The target is a bacterial DUF559 domain-containing protein: MQLTNHHHLPYNPKLVERAKELRKNMTKAERKLWYEYLKNFQYRVHRQRPIDQFIVDFYCPELKLVIEIDGDSHNREDAQNYDLERTQILSGYGLTVIRFTNQEVLSNFEGVCGVIGSLIPPTPLDKGGFDPSLLRGFDPPNPP

The starting design was a 64-residue minibinder: MKKLKFLKLTVLKKKGGLILIMIYVEIDGVTAEIYFMRPEEEKEEVRRAFEKAQKEYEEEEKKQ

Co-folded model of the target and the binder:
């Protein structure tokens, strides 16, 4: 199967103007993560990118990675609720979704960057997206 | 090099031969939720890989 790049992901064109507004009015946590880390990331990151019916906070097409900063009202222990349909749809496009709280970004910033950095595969992009070998400390699978 | 501590794996949903998996990971006291979908038949492979990653983290801790 040939994986397509990010410009083939569908989106609702009515979201374009709202996405532009969100990019101009980023939250404090979004600004911190962008300007202090993601702006200079080794792969291109898009801010407030429309995908399907959603606008995601950050999207890295080369890693097939979506990064979202949730508001403080989100209940982390009951992650099955409000955001499940959104995450299912995004993950169904072959994307990996990672979520942080505002508090984590603002108060534990280096840890947030460490988590994101740990998702960079040792071999760039020939397979795309989240690699299950991350679960084994980046051991490559045996070739058939 | 910083290593992910693998805290918990949860299968959130099954639909159409696919499962939505969420894993909790930690670095430097920051926990994060990572979501991805895999074919349902891979469930036990993913679980074993998760458990191996947990064990490898514990072994690295002992070397400290």
């Amino acid at each position: 199967m040939q994986l397509t790049n990010h410009h083939h992901l569908p989106y609702n064109p009515k979201l374009v103007e709202r996405a532009k507004e969100l990019r101009k009015n980023m939250t404090k946590a979004e600004r911190k993560l962008w300007y202090e880390y993601l702006k200079n990331f080794q792969y291109r990151v898009h801010r407030q990118r429309p995908i399907d019916q959603f606008i995601v906070d950050f999207y890295c097409p080369e890693l097939k990675l979506v990064i979202e900063i949730d508001g403080d009202s989100h209940n982390r222990e009951d992650a099955q609720n409000y955001d499940l349909e959104r995450t299912q749809i995004l993950s169904g496009y072959g994307l990996t979704v990672i979520r942080f709280t505002n508090q984590e970004v603002l108060s534990n910033f280096e840890g947030v960057c460490g988590v994101i950095g740990s998702l960079i595969p040792p071999t760039p992009l020939d397979k795309g997206g989240f690699d299950p070998s991350l679960l084994r400390g980046f051991d490559p699978p045996n070739p058939p | 090099m910083k290593k992910l501590k693998f805290l918990k794996l949860t299968v959130l949903k099954k639909k159409g031969g696919l499962i939505l998996i969420m894993i909790y990971v930690e670095i430097d006291g920051v926990t994060a939720e990572i979501y991805f979908m895999r074919p349902e038949e891979e469930k036990e492979e993913v679980r074993r890989a998760f458990e191996k990653a947990q064990k490898e983290y514990e072994e690295e801790e002992k070397k400290q």

All structures and effects on binding here are computed predictions, not measurements. Below, residues numbered up to 64 are the binder's, and higher numbers the target's.

The binder's third strand paired with a target strand, Glu33 and Tyr35 making backbone hydrogen bonds to Arg99 and Val97. On one side, Lys13, Leu20, Tyr35 and Met37 met the helix bearing Thr87, Gln88 and Ser91. On the other, Leu4, Ile27 and Val30 covered a helical face running from Gly111 to Ser118, while Ala32 and Ile34 lay against Phe100 and Ile98.

## Design 1: the binder's helix

V46Y + A53P was predicted to be very harmful. Neither position had held a steady target contact. Tyr46 reached Pro132, but the pose shifted and Ile27 left Gly114. Proline may have distorted the helix, though its effect was not isolated.

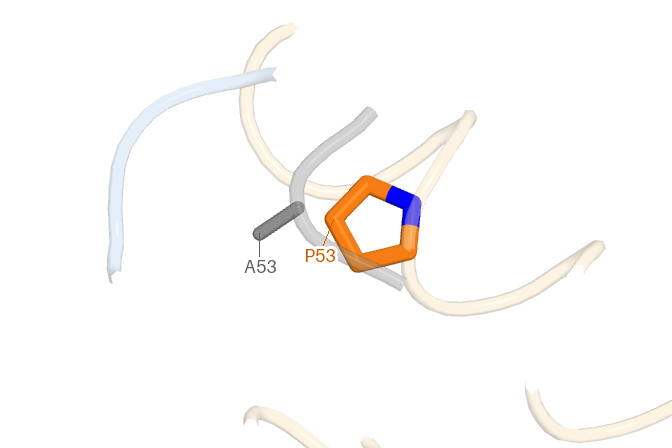
A53P with the old binder laid onto the new pose, old side chain gray and new orange; target residues, blue elsewhere, are too distant to draw. The close-ups each come from a single predicted structure, whose polar contacts are dashed; some don't hold up in repeat predictions, and the text doesn't count them.

## Design 2: the third strand

T31K + M37Q came out ahead in the prediction and became the incumbent. Position 31 only grazed the target before and after. Met37 had simply rested on Ser91; glutamine kept that contact and added hydrogen bonds to Ser91 and the Gln88 backbone. An amide plausibly suits this polar patch better.

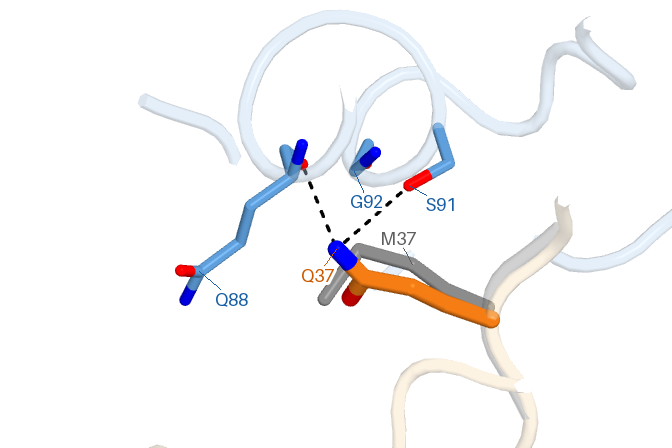
M37Q with target Gln88, Ser91 and Gly92.

## Design 3: positions 20 and 50

L20I + F50Y was a much poorer predicted binder. In strand 2, the β-branched Ile20 touched Ser91 instead of Gln88, while helical position 50 lost its faint contact with Phe130. The pose moved, detaching Leu4 from Val115 and Ser118 and breaking Lys13's hydrogen bond to Gln88. Either mutation could have been responsible.

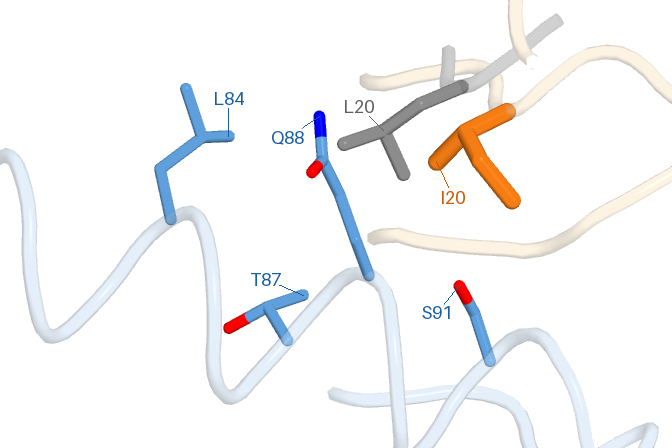
L20I with target Leu84, Thr87, Gln88 and Ser91.

## Design 4: positions 27 and 32

I27Y + A32E was expected to reduce affinity sharply. Tyr27 kept isoleucine's contacts with Gly114 and Val115. Glu32 still lay on Phe100 but brought negative charge near Glu104, and Asp28 now approached Glu110. Repulsion probably contributed, along with lost packing at Leu4, Leu12 and Val30.

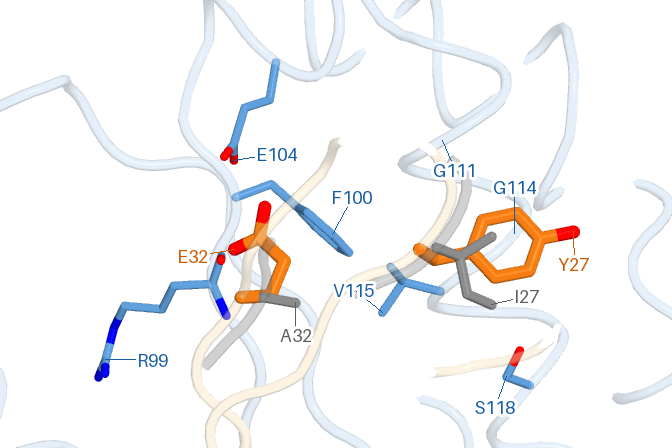
I27Y + A32E with target Phe100, Glu104, Gly114 and Val115.

## Design 5: the paired strand

E33K + Y35W fell far behind in the prediction. Both positions kept their backbone pairing, and tryptophan added Leu84 to tyrosine's contacts with Thr87 and Val97. However, Lys13 let go of Gln88, and Leu4 of Val115. The larger ring may have crowded the interface, or Lys33 may have been unfavorable beside Arg99.

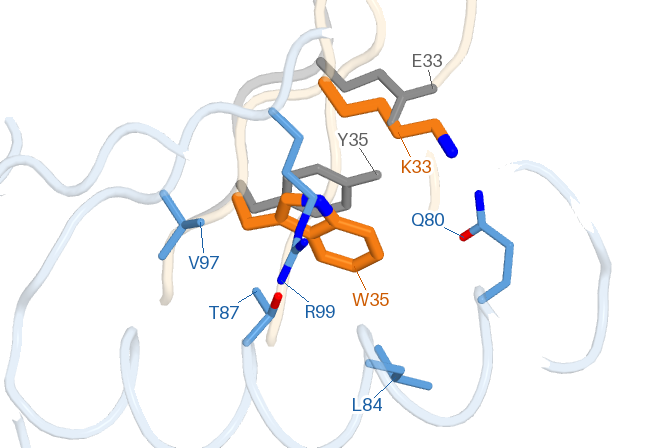
E33K + Y35W with target Leu84, Thr87, Val97 and Arg99.

## Design 6: positions 3 and 37

K3L + Q37M was predicted to be harmful. Loop position 3 gave up only a glancing contact with Gly128 and Gly129. Methionine lay across Gln88, Ser91 and Gly92 without glutamine's hydrogen bonds, again suggesting that polar pairing mattered here more than nonpolar coverage.

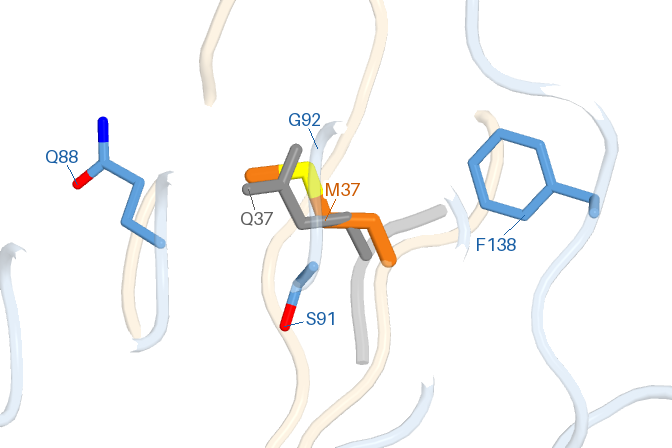
Q37M with target Gln88, Ser91, Gly92 and Phe138.

## Design 7: positions 13 and 38

K13Y + R38L gave a poorer predicted binder. Tyr13, in strand 1, stayed against Gln88 but lacked lysine's hydrogen bond. Arg38 had brushed Leu134, Gly137 and Phe138, whereas leucine found no steady partner. New packing by Leu20, Tyr35 and Phe36 apparently did not compensate.

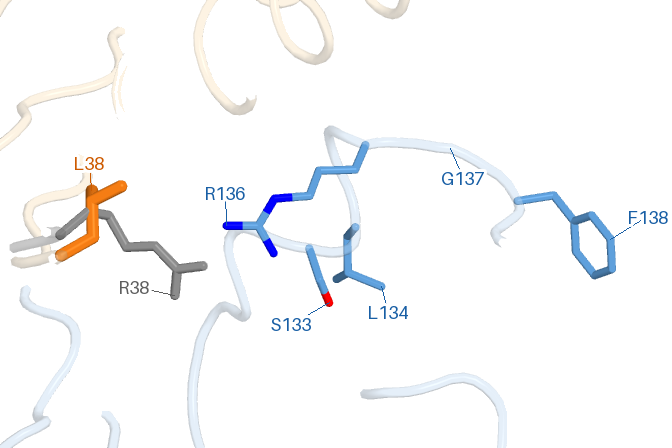
R38L with target Ser133, Leu134, Arg136, Gly137 and Phe138.

## Design 8: positions 1 and 27

M1Q + I27V was predicted to be harmless, but no better, so the incumbent stayed. Gln1 merely skimmed the surface around Ser118. Valine kept the contacts with Gly114 and Val115, so isoleucine's extra carbon seemed dispensable.

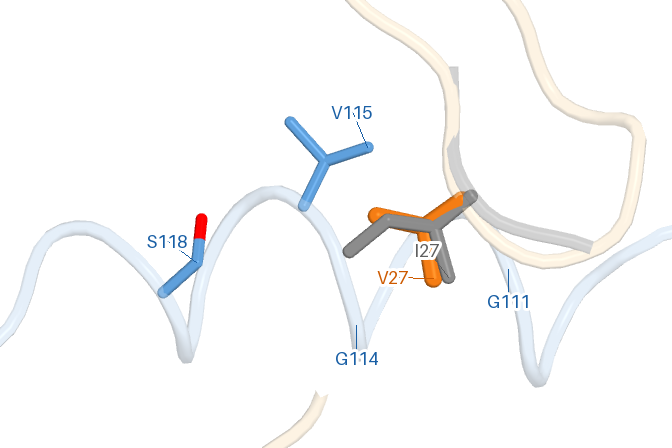
I27V with target Gly111, Gly114, Val115 and Ser118.

## Design 9: positions 32 and 56

For A32Y + E56A, a large drop in affinity was expected. Tyr32 reached Val115 as well as Phe100, but the pose shifted, pulling Leu4 off Val115 and Ser118, and Ile27 off Gly114. As with glutamate, position 32 may have lacked room. Helical Glu56's hydrogen bond to the Gly129 backbone also disappeared, confounding that reading.

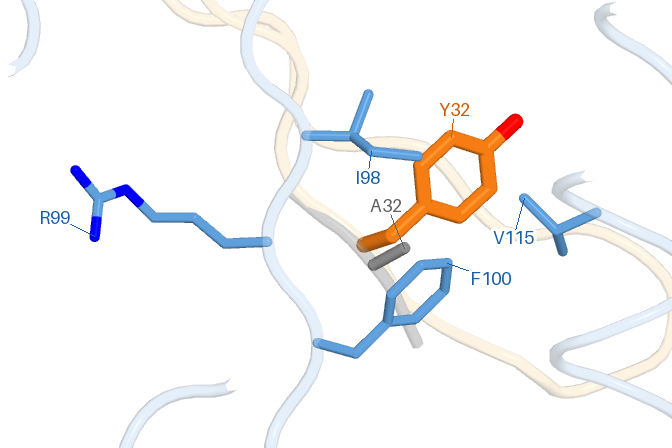
A32Y with target Ile98, Arg99, Phe100 and Val115.

## Design 10: positions 12 and 42

L12R + E42L came out far behind in the prediction. Leu12, in strand 1, had lain against Leu84, while helical Glu42 had no steady partner. Placing a charge against leucine could be costly, but the new complex was too uncertain for its contacts to explain anything.

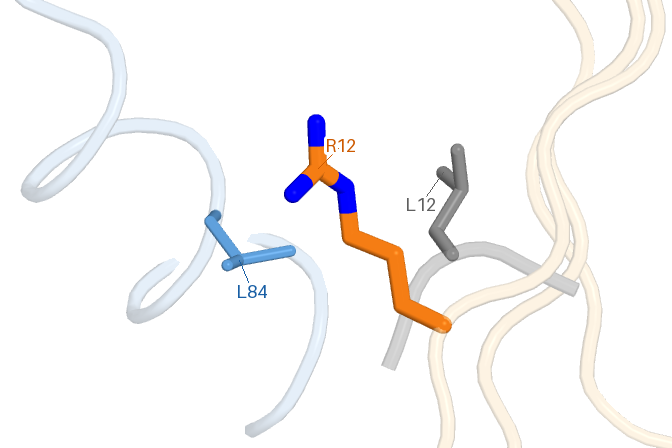
L12R with target Leu84.

## Design 11: positions 30 and 52

V30H + K52T was a far poorer predicted binder. Val30 had nestled among Phe100, Glu104, Asn108, Gly111 and Val112. Histidine kept only Asn108, albeit with a hydrogen bond, suggesting that it was too bulky or polar for this niche. In the helix, Thr52 gained a contact with Gly129.

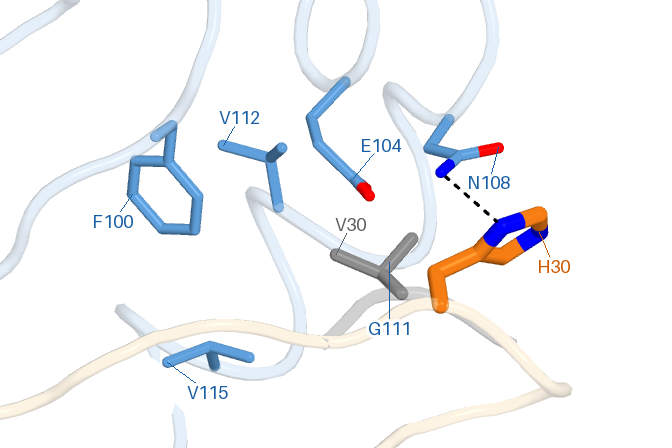
V30H with target Phe100, Glu104, Asn108, Gly111 and Val112.

## Design 12: positions 4 and 27

L4Q + I27V was expected to reduce affinity. Val27 again preserved its contacts. Gln4 hydrogen-bonded to Ser118 but abandoned Val115. Since I27V had been tolerated in design 8, losing leucine's hydrophobic packing was the likelier cause.

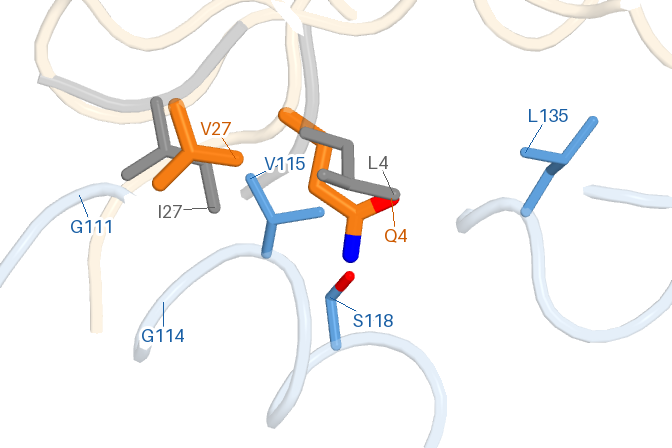
L4Q + I27V with target Gly114, Val115, Ser118 and Leu135.

## Design 13: positions 3 and 27

K3L + I27K was predicted to be helpful and became the incumbent. Leu3 had no steady target contact. Lys27 gave up Val115 but stayed on Gly114 and hydrogen-bonded to Ser118. Lysine's aliphatic stem and polar tip could suit a glycine flanked by serine, although the mutations' contributions were not separated.

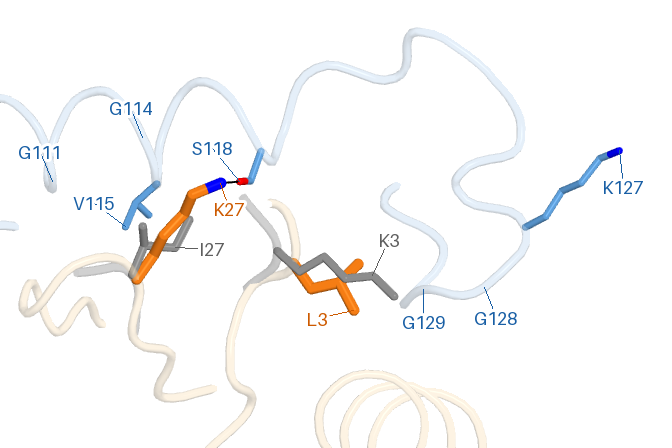
K3L + I27K with target Gly114, Val115, Ser118, Gly128 and Gly129.

## Design 14: position 30

V30A alone was expected to enhance affinity and was carried forward. Alanine kept Gly111 and Val112 while releasing Phe100 and Asn108. Some packing was lost elsewhere, but Phe6 gained Leu134, Phe36 gained Arg136, and Gln37 formed a backbone hydrogen bond with Phe138. A smaller side chain perhaps let the binder settle differently, consistent with histidine's poor showing.

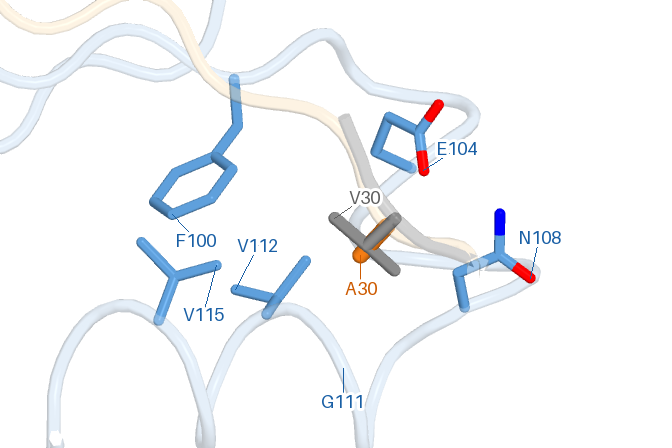
V30A with target Phe100, Asn108, Gly111 and Val112.

## Design 15: positions 18 and 49

L18Q + A49V came out about level in the prediction and was not kept. In strand 2, position 18 lost Phe138, and design 14's gains at Phe6, Phe36 and Gln37 vanished. Helical position 49, which had only brushed Leu134, now packed against it and Phe130, possibly offsetting those losses.

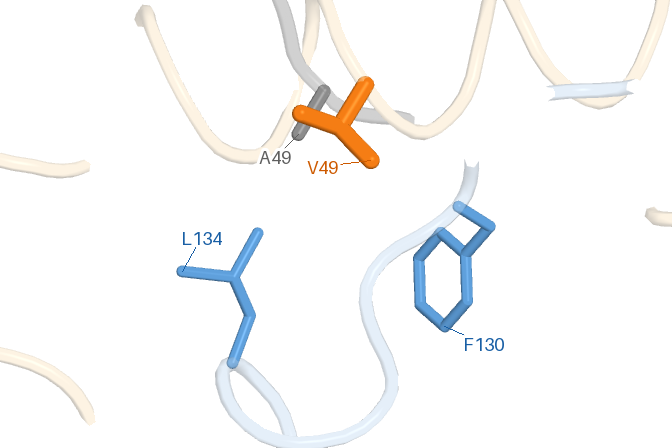
A49V with target Phe130 and Leu134.

## Design 16: position 35

Y35R was a poorer predicted binder. Arginine kept the backbone pairing, formed a salt bridge with Asp83 and hydrogen-bonded to Thr87. However, it lost tyrosine's packing on Val97 and placed positive charge near Arg99, while Gln37 lost its bond to Gln88. Those costs apparently outweighed the new polar contacts.

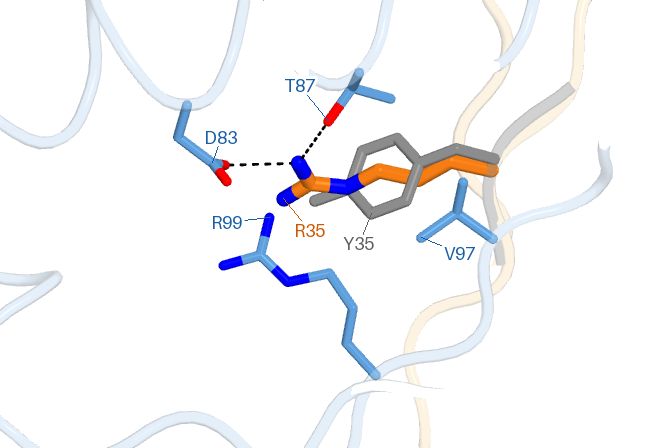
Y35R with target Asp83, Thr87, Val97 and Arg99.

## What the target wants

Design 14 was the best overall, carrying K3L, I27K, V30A, T31K and M37Q. It was a far better predicted binder than the start, with a confidently modelled interface.

Its sequence was: MKLLKFLKLTVLKKKGGLILIMIYVEKDGAKAEIYFQRPEEEKEEVRRAFEKAQKEYEEEEKKQ

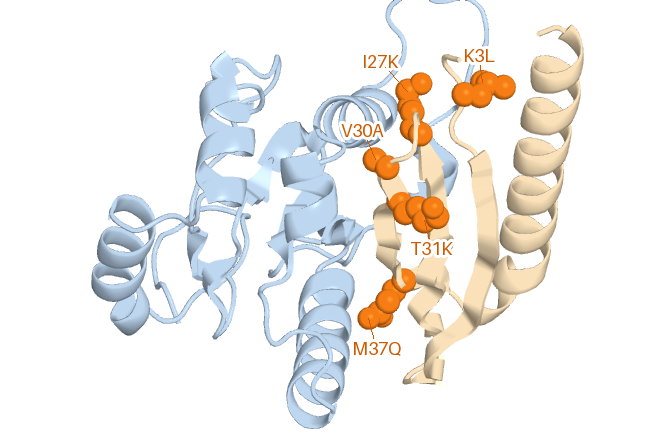
The final complex, target pale blue and binder pale orange, with side chains that differ from the start as orange spheres.

The predictions favor a strand paired with Val97 and Arg99 through positions 35 and 33. Along it, they favor alanine at 30 against Gly111 and Val112, probably a small residue at 32 against Phe100, tyrosine at 35 over Thr87 and Val97, and glutamine at 37 bonding to Gln88 and Ser91.

Around that strand, they favor leucine at 4 against Val115. Hydrophobic residues at 6, 18, 23, 34 and 36 covered the target's Phe130–Phe138 stretch, where Arg38 bonded to backbone, and Leu12 and Leu20 lay on Leu84 and Gln88. Position 27 accepted valine or lysine, though lysine's bond to Ser118 was absent from the final model.

The predictions argue against arginine at 35 and, less directly because mutations came in pairs, against bulk at 30 or 32, negative charge near Glu104, proline within the helix, and trading hydrophobic packing at 4 or 30 for a hydrogen bond.